# Editing a nanobody against ribosomal protein bS6

Our target is small ribosomal subunit protein bS6 from Spirochaetota, possibly one domain of it: MTKYEMMIVFDEDELAFDQCKEFLYTTLKNSDVKITEEKDMGMKDLAYEINRKKRGHYYLLNIEADSKKLLDVQKLFKISKCVLRYINLNAEE

Our starting nanobody is: QVQLQESGGGLVQPGGSLRLSCAASGTRLGLRYIGWYRQAPGKERELVASILVFAAIEYAESVEGRFTISRDNVKNTLYLQMNSLKPEDTAMYYCRDEFRDSWGQGTQVTVSS

Predicted starting complex, target first:
């Protein structure tokens, strides 16, 4: 189990925010990812447009996860209509 | 446990430049909603500049075009490059981690003729 900092930018135009959060929690739970902290950062302007979107809903998480299982989570993020962008950074040096 | 330490303040003439640094430990700056704030004597703290991954950088109107926020993820350090300094920029400058609501101790910038 390694500590990660995860940022997800949701696309609320495709699915409601509550549906996107449910997708997030289910996906993390199914991969045994432990959420230690989370913060709803709200709607913010993107540095540049992604898929014709100028804004997204930012959600910050601190998590503990197995790095191999986190790869499975990232595969699901890539195909989800909910996720405009994501990044995971190892919080441990 | 996020720890933030500002440095780089000092006394400078109007029109001069300073570069502030905020060294972080206990967190990676790369994802954090983190920024610079300032507080002049007798005034409230105000946002100067903030940076968040993927998001547009935000600047206070009073400093746009003169100040530049940046970060070095290798050194885990946030910077504020301040050019064309004016007396009204005199303040204590703080870096802040918005996620943890953590503040550094501040670094004084004084711009006087």
């Amino acid at each position: 189990m390694t500590k990660y900092e995860m940022m997800i930018v949701f696309d609320e135009d495709e699915l409601a925010f509550d549906q996107c959060k449910e997708f997030l929690y289910t996906t993390l739970k199914n991969s045994d990812v432990k959420i230690t902290e989370e913060k709803d950062m709200g709607m913010k302007d993107l540095a540049y447009e992604i898929n014709r979107k100028k804004r997204g809903h930012y959600y910050l998480l601190n998590i503990e996860a197995d790095s191999k299982k986190l790869l499975d989570v990232q595969k699901l993020f890539k195909i989800s209509k909910c996720v405009l962008r994501y990044i995971n950074l190892n919080a441990e040096e | 446990q996020v720890q933030l330490q500002e440095s780089g303040g000092g006394l400078v003439q109007p029109g001069g430049s300073l570069r502030l640094s905020c060294a972080a430990s206990g967190t990676r700056l790369g994802l954090r909603y983190i920024g610079w704030y300032r507080q002049a004597p007798g005034k409230e703290r105000e946002l100067v500049a903030s940076i968040l991954v993927f998001a547009a950088i935000e600047y206070a109107e009073s400093v746009e075009g003169r100040f530049t926020i940046s970060r070095d993820n290798v050194k885990n350090t946030l910077y504020l490059q301040m050019n064309s300094l004016k007396p009204e920029d005199t303040a204590m400058y703080y870096c802040r981690d918005e996620f943890r609501d953590s503040w550094g101790q501040g670094t004084q910038v004084t711009v006087s003729s």

Numbering runs sequentially along each chain, without an antibody scheme. All structures and binding effects here are predictions, not measurements, and they may be mistaken.

The site is mostly β-strand. On the target, M7, M41, Y58, L60, I87 and L89 offer hydrophobic surface among charged residues such as E5, E37, K39, K44 and E93.

The binder's CDR1 pairs R28 with target E93 and R32 with E5, while L31 rests against E5, I87 and L89. In CDR2, binder L52 covers M7, M41, K44 and Y58, and the backbone of F54, A55 and A56 hydrogen-bonds to A47, Y58 and D45. In CDR3, binder F99 lies across E37, E38, K39, L60 and N62.

Each step edits the parent sequence, our best design up to that point, and is compared with it.

## R32N/F54G

R32N/F54G is predicted to bind about as tightly as the parent. Neutral N32 gives up the salt bridge to target E5. G54 loses the ring's contacts with target Y58, R85, Y86 and I87 but keeps its backbone hydrogen bonds, and binder V53 adds one to Y58. Here the backbone may matter more than the ring. We keep the parent.

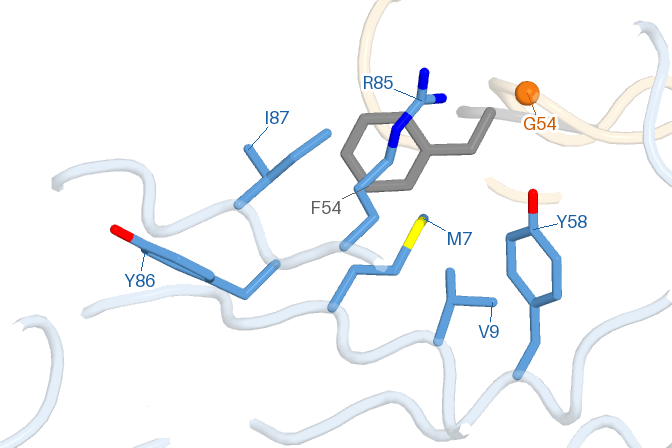
F54G near target M7, Y58 and I87, with the old side chain gray, the new one orange and target residues blue. These views use one predicted model apiece and draw its polar contacts as dashes; the text follows the consensus of the predictions, so the two can differ.

## R28A/A55D

R28A/A55D is less likely to bind, by the model. Alanine cannot pair with target E93, and D55 brings a carboxylate where a methyl group met target Y58. The variant has no reliable placement, so either explanation is an inference. The parent stays.

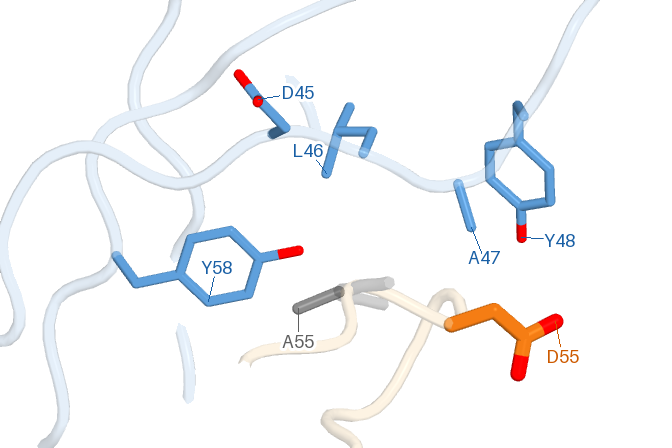
A55D beside target D45, A47 and Y58.

## R28D/G30S/F54Q/F99M

For R28D/G30S/F54Q/F99M, the predicted effect is negative. Binder position 28 reverses its charge near target E93, G30 had no steady contact to lose, and the aromatic rings at 54 and 99 give way to flexible chains. With the pose uncertain, we cannot separate these effects, and we drop the set.

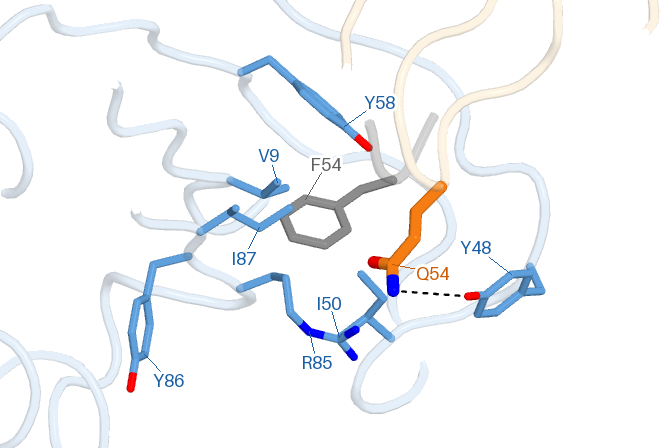
F54Q among target V9, Y58, R85 and I87.

## F54G/A55V

F54G/A55V is predicted to bind more weakly, and we leave it behind. G54 was tolerated alongside N32, so suspicion falls on V55. A branched side chain may fit poorly where the binder's backbone approaches target Y58, though we have no dependable pose to check.

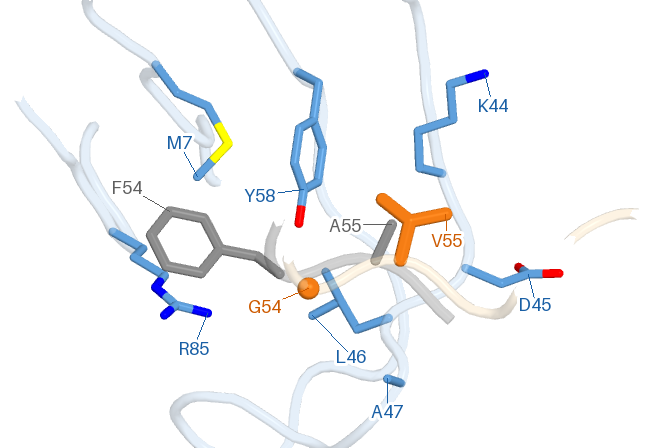
F54G/A55V near target D45, A47 and Y58.

## T27V/Y33W/L52R/A56F

T27V/Y33W/L52R/A56F is much less likely to bind, by the model. Binder T27 only grazed target E5, but the other edits add bulk where the parent meets M41, K44 and D45. R52 also brings positive charge toward target M7 and K44, plausibly a poor match. The complex is unsettled, and the parent stands.

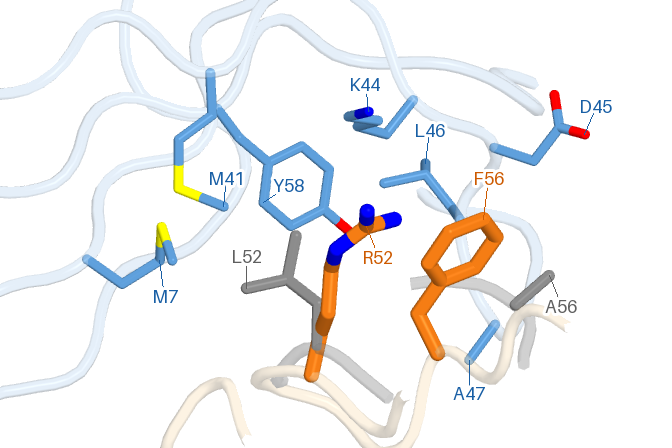
L52R/A56F by target M7, M41, K44 and D45.

## L52F/A55G

The predicted effect of L52F/A55G is negative. Phenylalanine is hydrophobic but may be too broad for the space between target M7, M41 and Y58. Glycine removes the methyl against Y58 and may loosen the loop. No trustworthy pose distinguishes these ideas, and neither edit is kept.

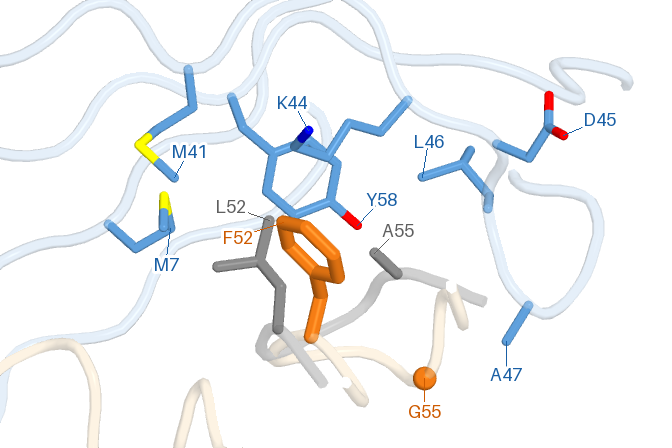
L52F/A55G next to target M7, M41 and Y58.

## R32K/Y33D/L52S/R100K

R32K/Y33D/L52S/R100K is predicted to bind more weakly. The lysines preserve the charges that paired with target E5 and E37. D33 and S52, however, put short polar groups where larger side chains covered target M41 and K44. That could be the cost, but the placement is unclear. We retain the parent.

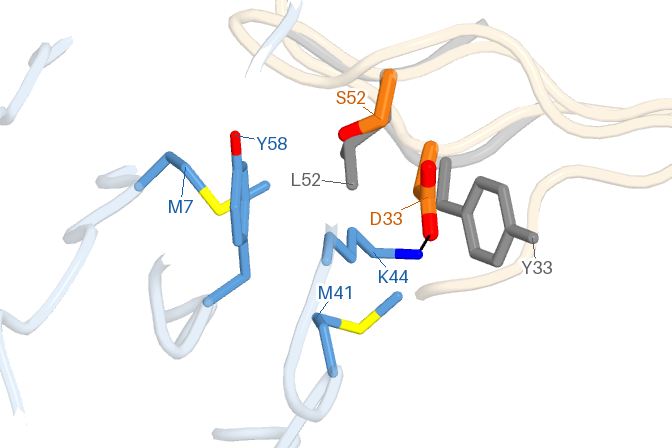
L52S/Y33D facing target M7, M41, K44 and Y58.

## T27N/L52R/A56N/R100H

With T27N/L52R/A56N/R100H, the predicted effect is strongly negative, so the parent remains. N27 changes a marginal position, N56 enlarges the residue against target D45, and mostly neutral histidine is a poor salt-bridge partner for E37. There is no firm pose, but R52 has now appeared in both large losses.

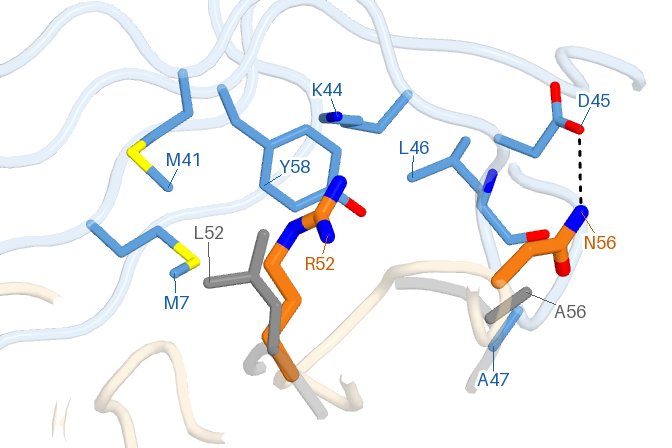
L52R/A56N near target M7, K44, D45 and Y58.

## F54R/A55Y

F54R/A55Y is predicted to bind far more weakly. Arginine replaces a ring that lay against target R85, inviting repulsion, and tyrosine may crowd target Y58. Either might disturb CDR2's backbone hydrogen bonds, though the model cannot place this variant with confidence. We discard both.

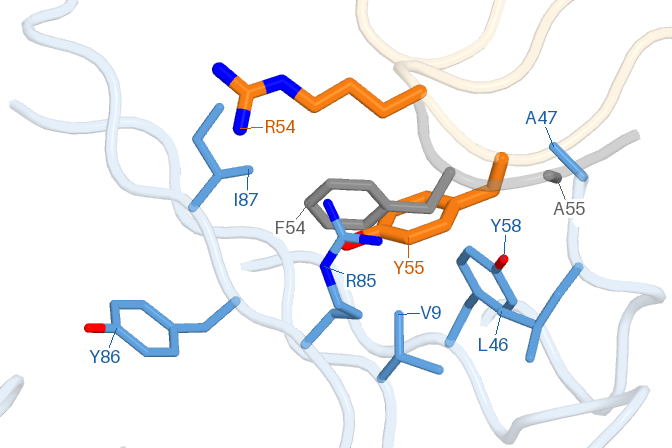
F54R/A55Y, laid onto the parent's pose, near target A47, Y58 and R85.

## R28I/F54G

For R28I/F54G, the predicted effect is roughly neutral. I28 loses the link to target E93, and binder L31 lets go of E5, I87 and L89. G54 again keeps its backbone bonds, while binder V53 bonds to Y58, R32 reaches L89 and F99 reaches L61. Neither the E93 salt bridge nor the F54 ring looks essential. The parent is unchanged.

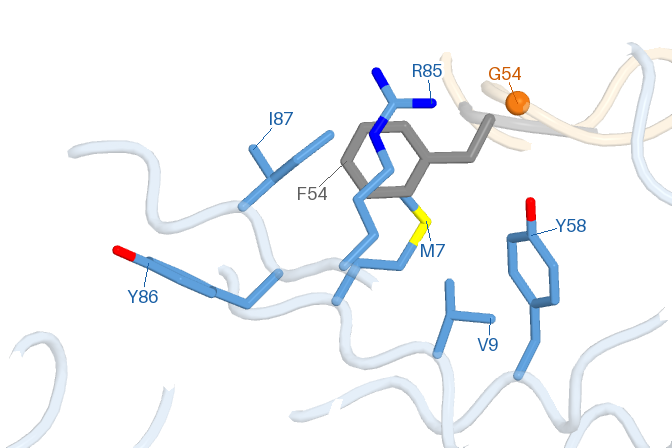
F54G opposite target Y58, R85, Y86 and I87.

## L31A/Y33F/L52K/F99Y

L31A/Y33F/L52K/F99Y is far less likely to bind, by the model, and is set aside. A31 shortens the side chain against target I87 and L89, F33 loses a hydroxyl near M41, and Y99 gains one near L60. We lack a reliable structure, but K52 echoes R52: positive charge seems ill suited to this spot beside target K44.

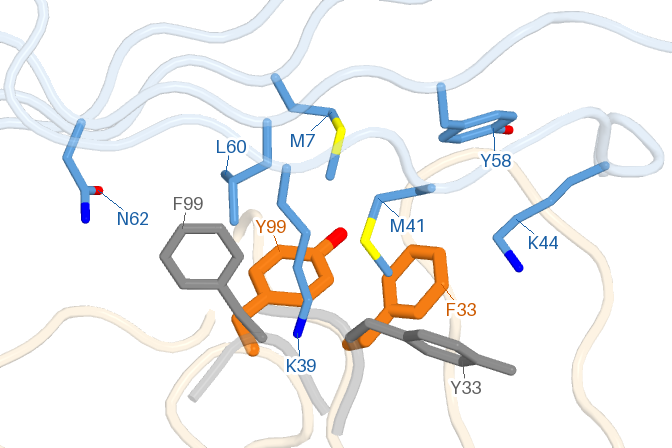
F99Y/Y33F around target K39, M41, L60 and N62.

## T27I/R28N/L52F/F99L

T27I/R28N/L52F/F99L is predicted to bind more weakly. I27 adds bulk at the margin, N28 removes the charge facing target E93, F52 again widens the side chain by M7, and L99 replaces the ring over K39 and L60. The uncertain pose leaves the cause open, and we stay with the parent.

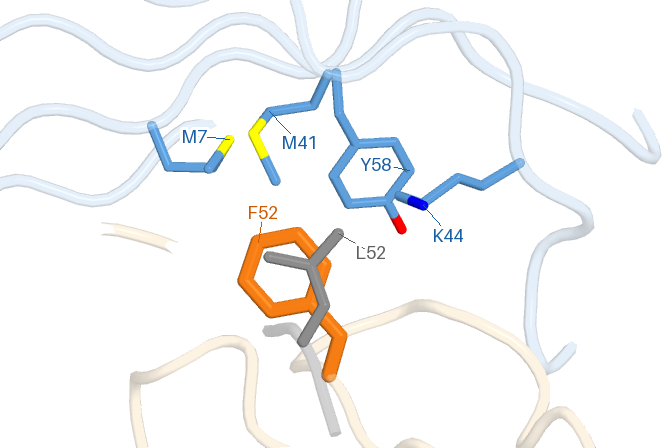
L52F amid target M7, M41, K44 and Y58.

## L31N/V53T

L31N/V53T is about as likely to bind as the parent, by the model. Polar N31 makes no steady contact. T53, similar in shape to valine, keeps target M7 and adds I87 and a backbone bond to Y58. Binder F54 loses its own bond to Y58, and L52 leaves M7 and M41. Gains and losses may cancel, and the parent stays.

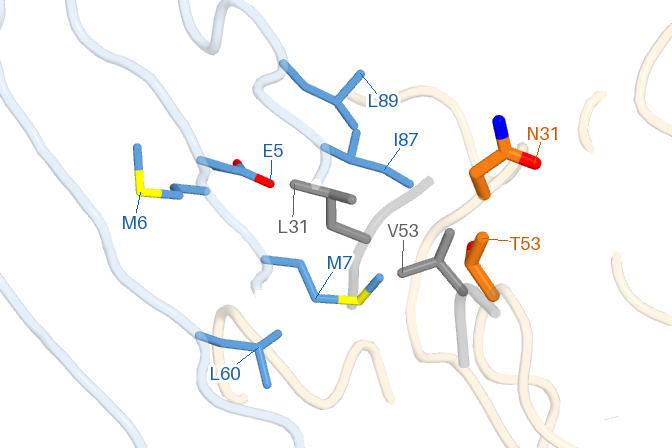
V53T/L31N near target E5, M7, I87 and L89.

## R28Q/L31I/L52F/A55N

The predicted effect of R28Q/L31I/L52F/A55N is negative. Q28 gives up the charge near target E93, and I31 reshapes the side chain against I87 and L89. Those positions have tolerated other edits, so F52 and the larger N55, both by target Y58, are likelier causes. No clear pose confirms this. We keep none of them.

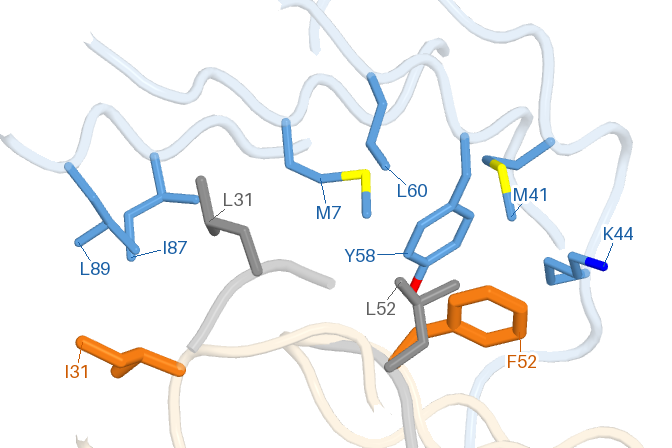
L52F/L31I beside target M7, Y58, I87 and L89.

## F54L/A56W

F54L/A56W is less likely to bind, by the model. L54 stays hydrophobic at a position that can accept glycine. Tryptophan is the larger departure and may obstruct the backbone pairing with target D45, although the binder's placement is in doubt. The parent carries on.

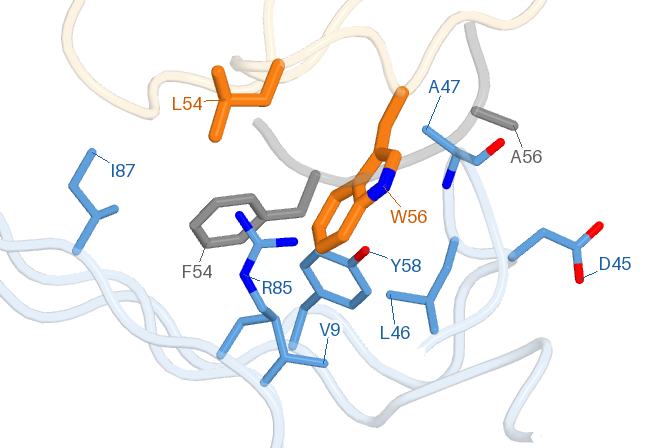
F54L/A56W, laid onto the parent's pose, near target D45, A47 and Y58.

## L31D/R32K

L31D/R32K is predicted to leave binding about the same. Despite its charge, D31 still touches target I87 and L89, and K32 preserves the salt bridge to E5. Binder V53 gains contact with Y58 and I87, while Y33 loses K44 and L52 loses M41. CDR1 seems adaptable here, but without a gain we keep the parent.

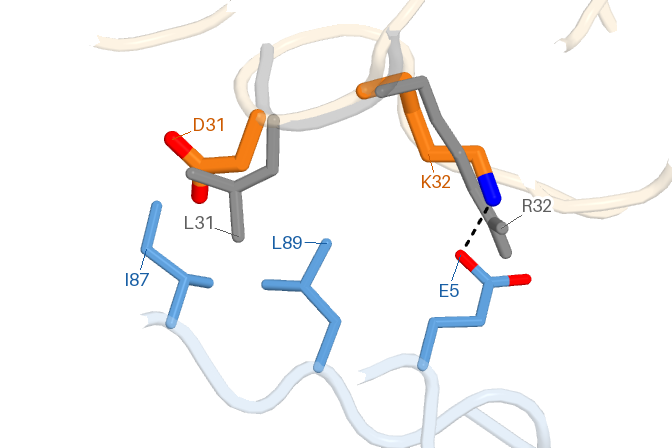
L31D/R32K near target E5, I87 and L89, with the parent laid onto the variant's pose.

## I34N/L52P

I34N/L52P is predicted to bind much more tightly and becomes the parent sequence. Binder I34 had no steady contact, and N34 only brushes target M41. P52 keeps just K44 of leucine's partners, so these local contacts do not explain the gain.

Look instead at CDR1. Binder L31 now hydrogen-bonds through its backbone to target E5 and reaches M7 and L60, while R32 loses its E5 salt bridge and Y33 leaves M41 and K44. The edits may let this loop settle differently, but we cannot credit either alone.

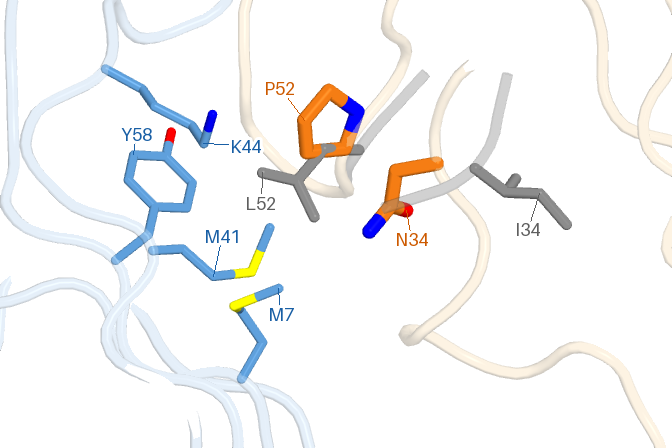
L52P/I34N by target M7, M41, K44 and Y58.

## R28E/G30K/Y33L/P52L

R28E/G30K/Y33L/P52L is more likely to bind, by the model, and we carry it forward. Binder R28 had bonded to the backbone of target E93. E28 instead lies against E5, N62 and A91, and hydrogen-bonds to N62. Where G30 only skimmed E5, K30 lies along E5 and L89 and bonds to the backbone of E93, its positive charge plausibly suiting this acidic edge. The backbones of binder L29 and K30 also bond to E5.

Position 33 makes no steady contact before or after. The restored L52 again covers target M7, M41, K44 and Y58, and binder F54 gains M7 and V9. The improvement belongs to the whole set, but it shows that proline is not required.

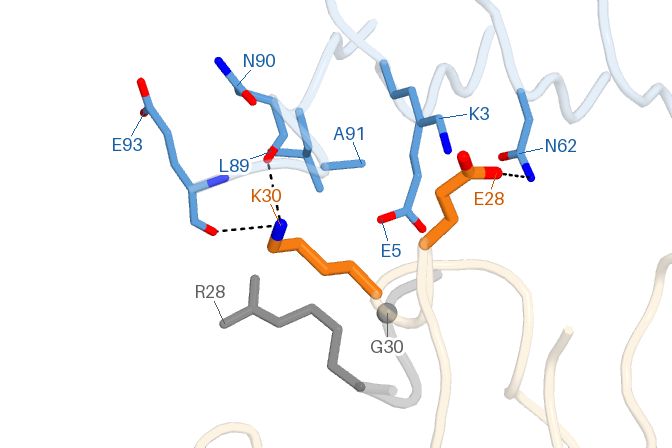
R28E/G30K near target E5, N62, L89 and E93, with the parent laid onto the variant's pose.

## What this target wants

The best design overall carries R28E/G30K/Y33L/I34N. It is predicted to bind far more tightly than the start, with a confidently modelled interface: QVQLQESGGGLVQPGGSLRLSCAASGTELKLRLNGWYRQAPGKERELVASILVFAAIEYAESVEGRFTISRDNVKNTLYLQMNSLKPEDTAMYYCRDEFRDSWGQGTQVTVSS

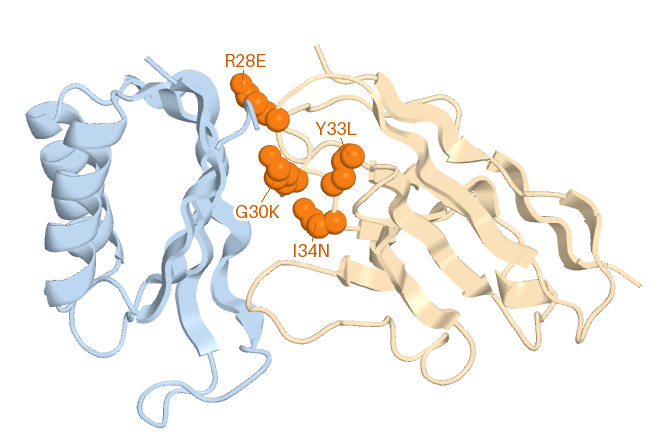
The final complex, with the target pale blue, the binder pale orange and side chains that differ from the start as orange spheres.

In CDR1, the predictions favor a loop whose backbone at binder positions 29 to 31 bonds to target E5. E28 supplies a hydrogen bond to N62, K30 a long reach to L89 and E93, and L31 hydrophobic contact with L60 and L89. R32 now pairs with E37. Polar N34 appears in both improved designs, though never tested alone.

In CDR2, they favor a compact nonpolar residue at 52, either leucine or proline, valine or similarly shaped threonine at 53 against target M7, and alanines at 55 and 56. These go with backbone bonding to target D45, A47 and Y58. F54 adds hydrophobic contact, although glycine can be tolerated. In CDR3, they favor keeping F99 across target K39, L60 and N62.

The predictions argue most strongly against arginine or lysine at 52. Phenylalanine or serine there, and every replacement at 55, 56 or 99, also appear only in designs predicted to bind more weakly. All came with other edits, so take them as cautions rather than isolated effects.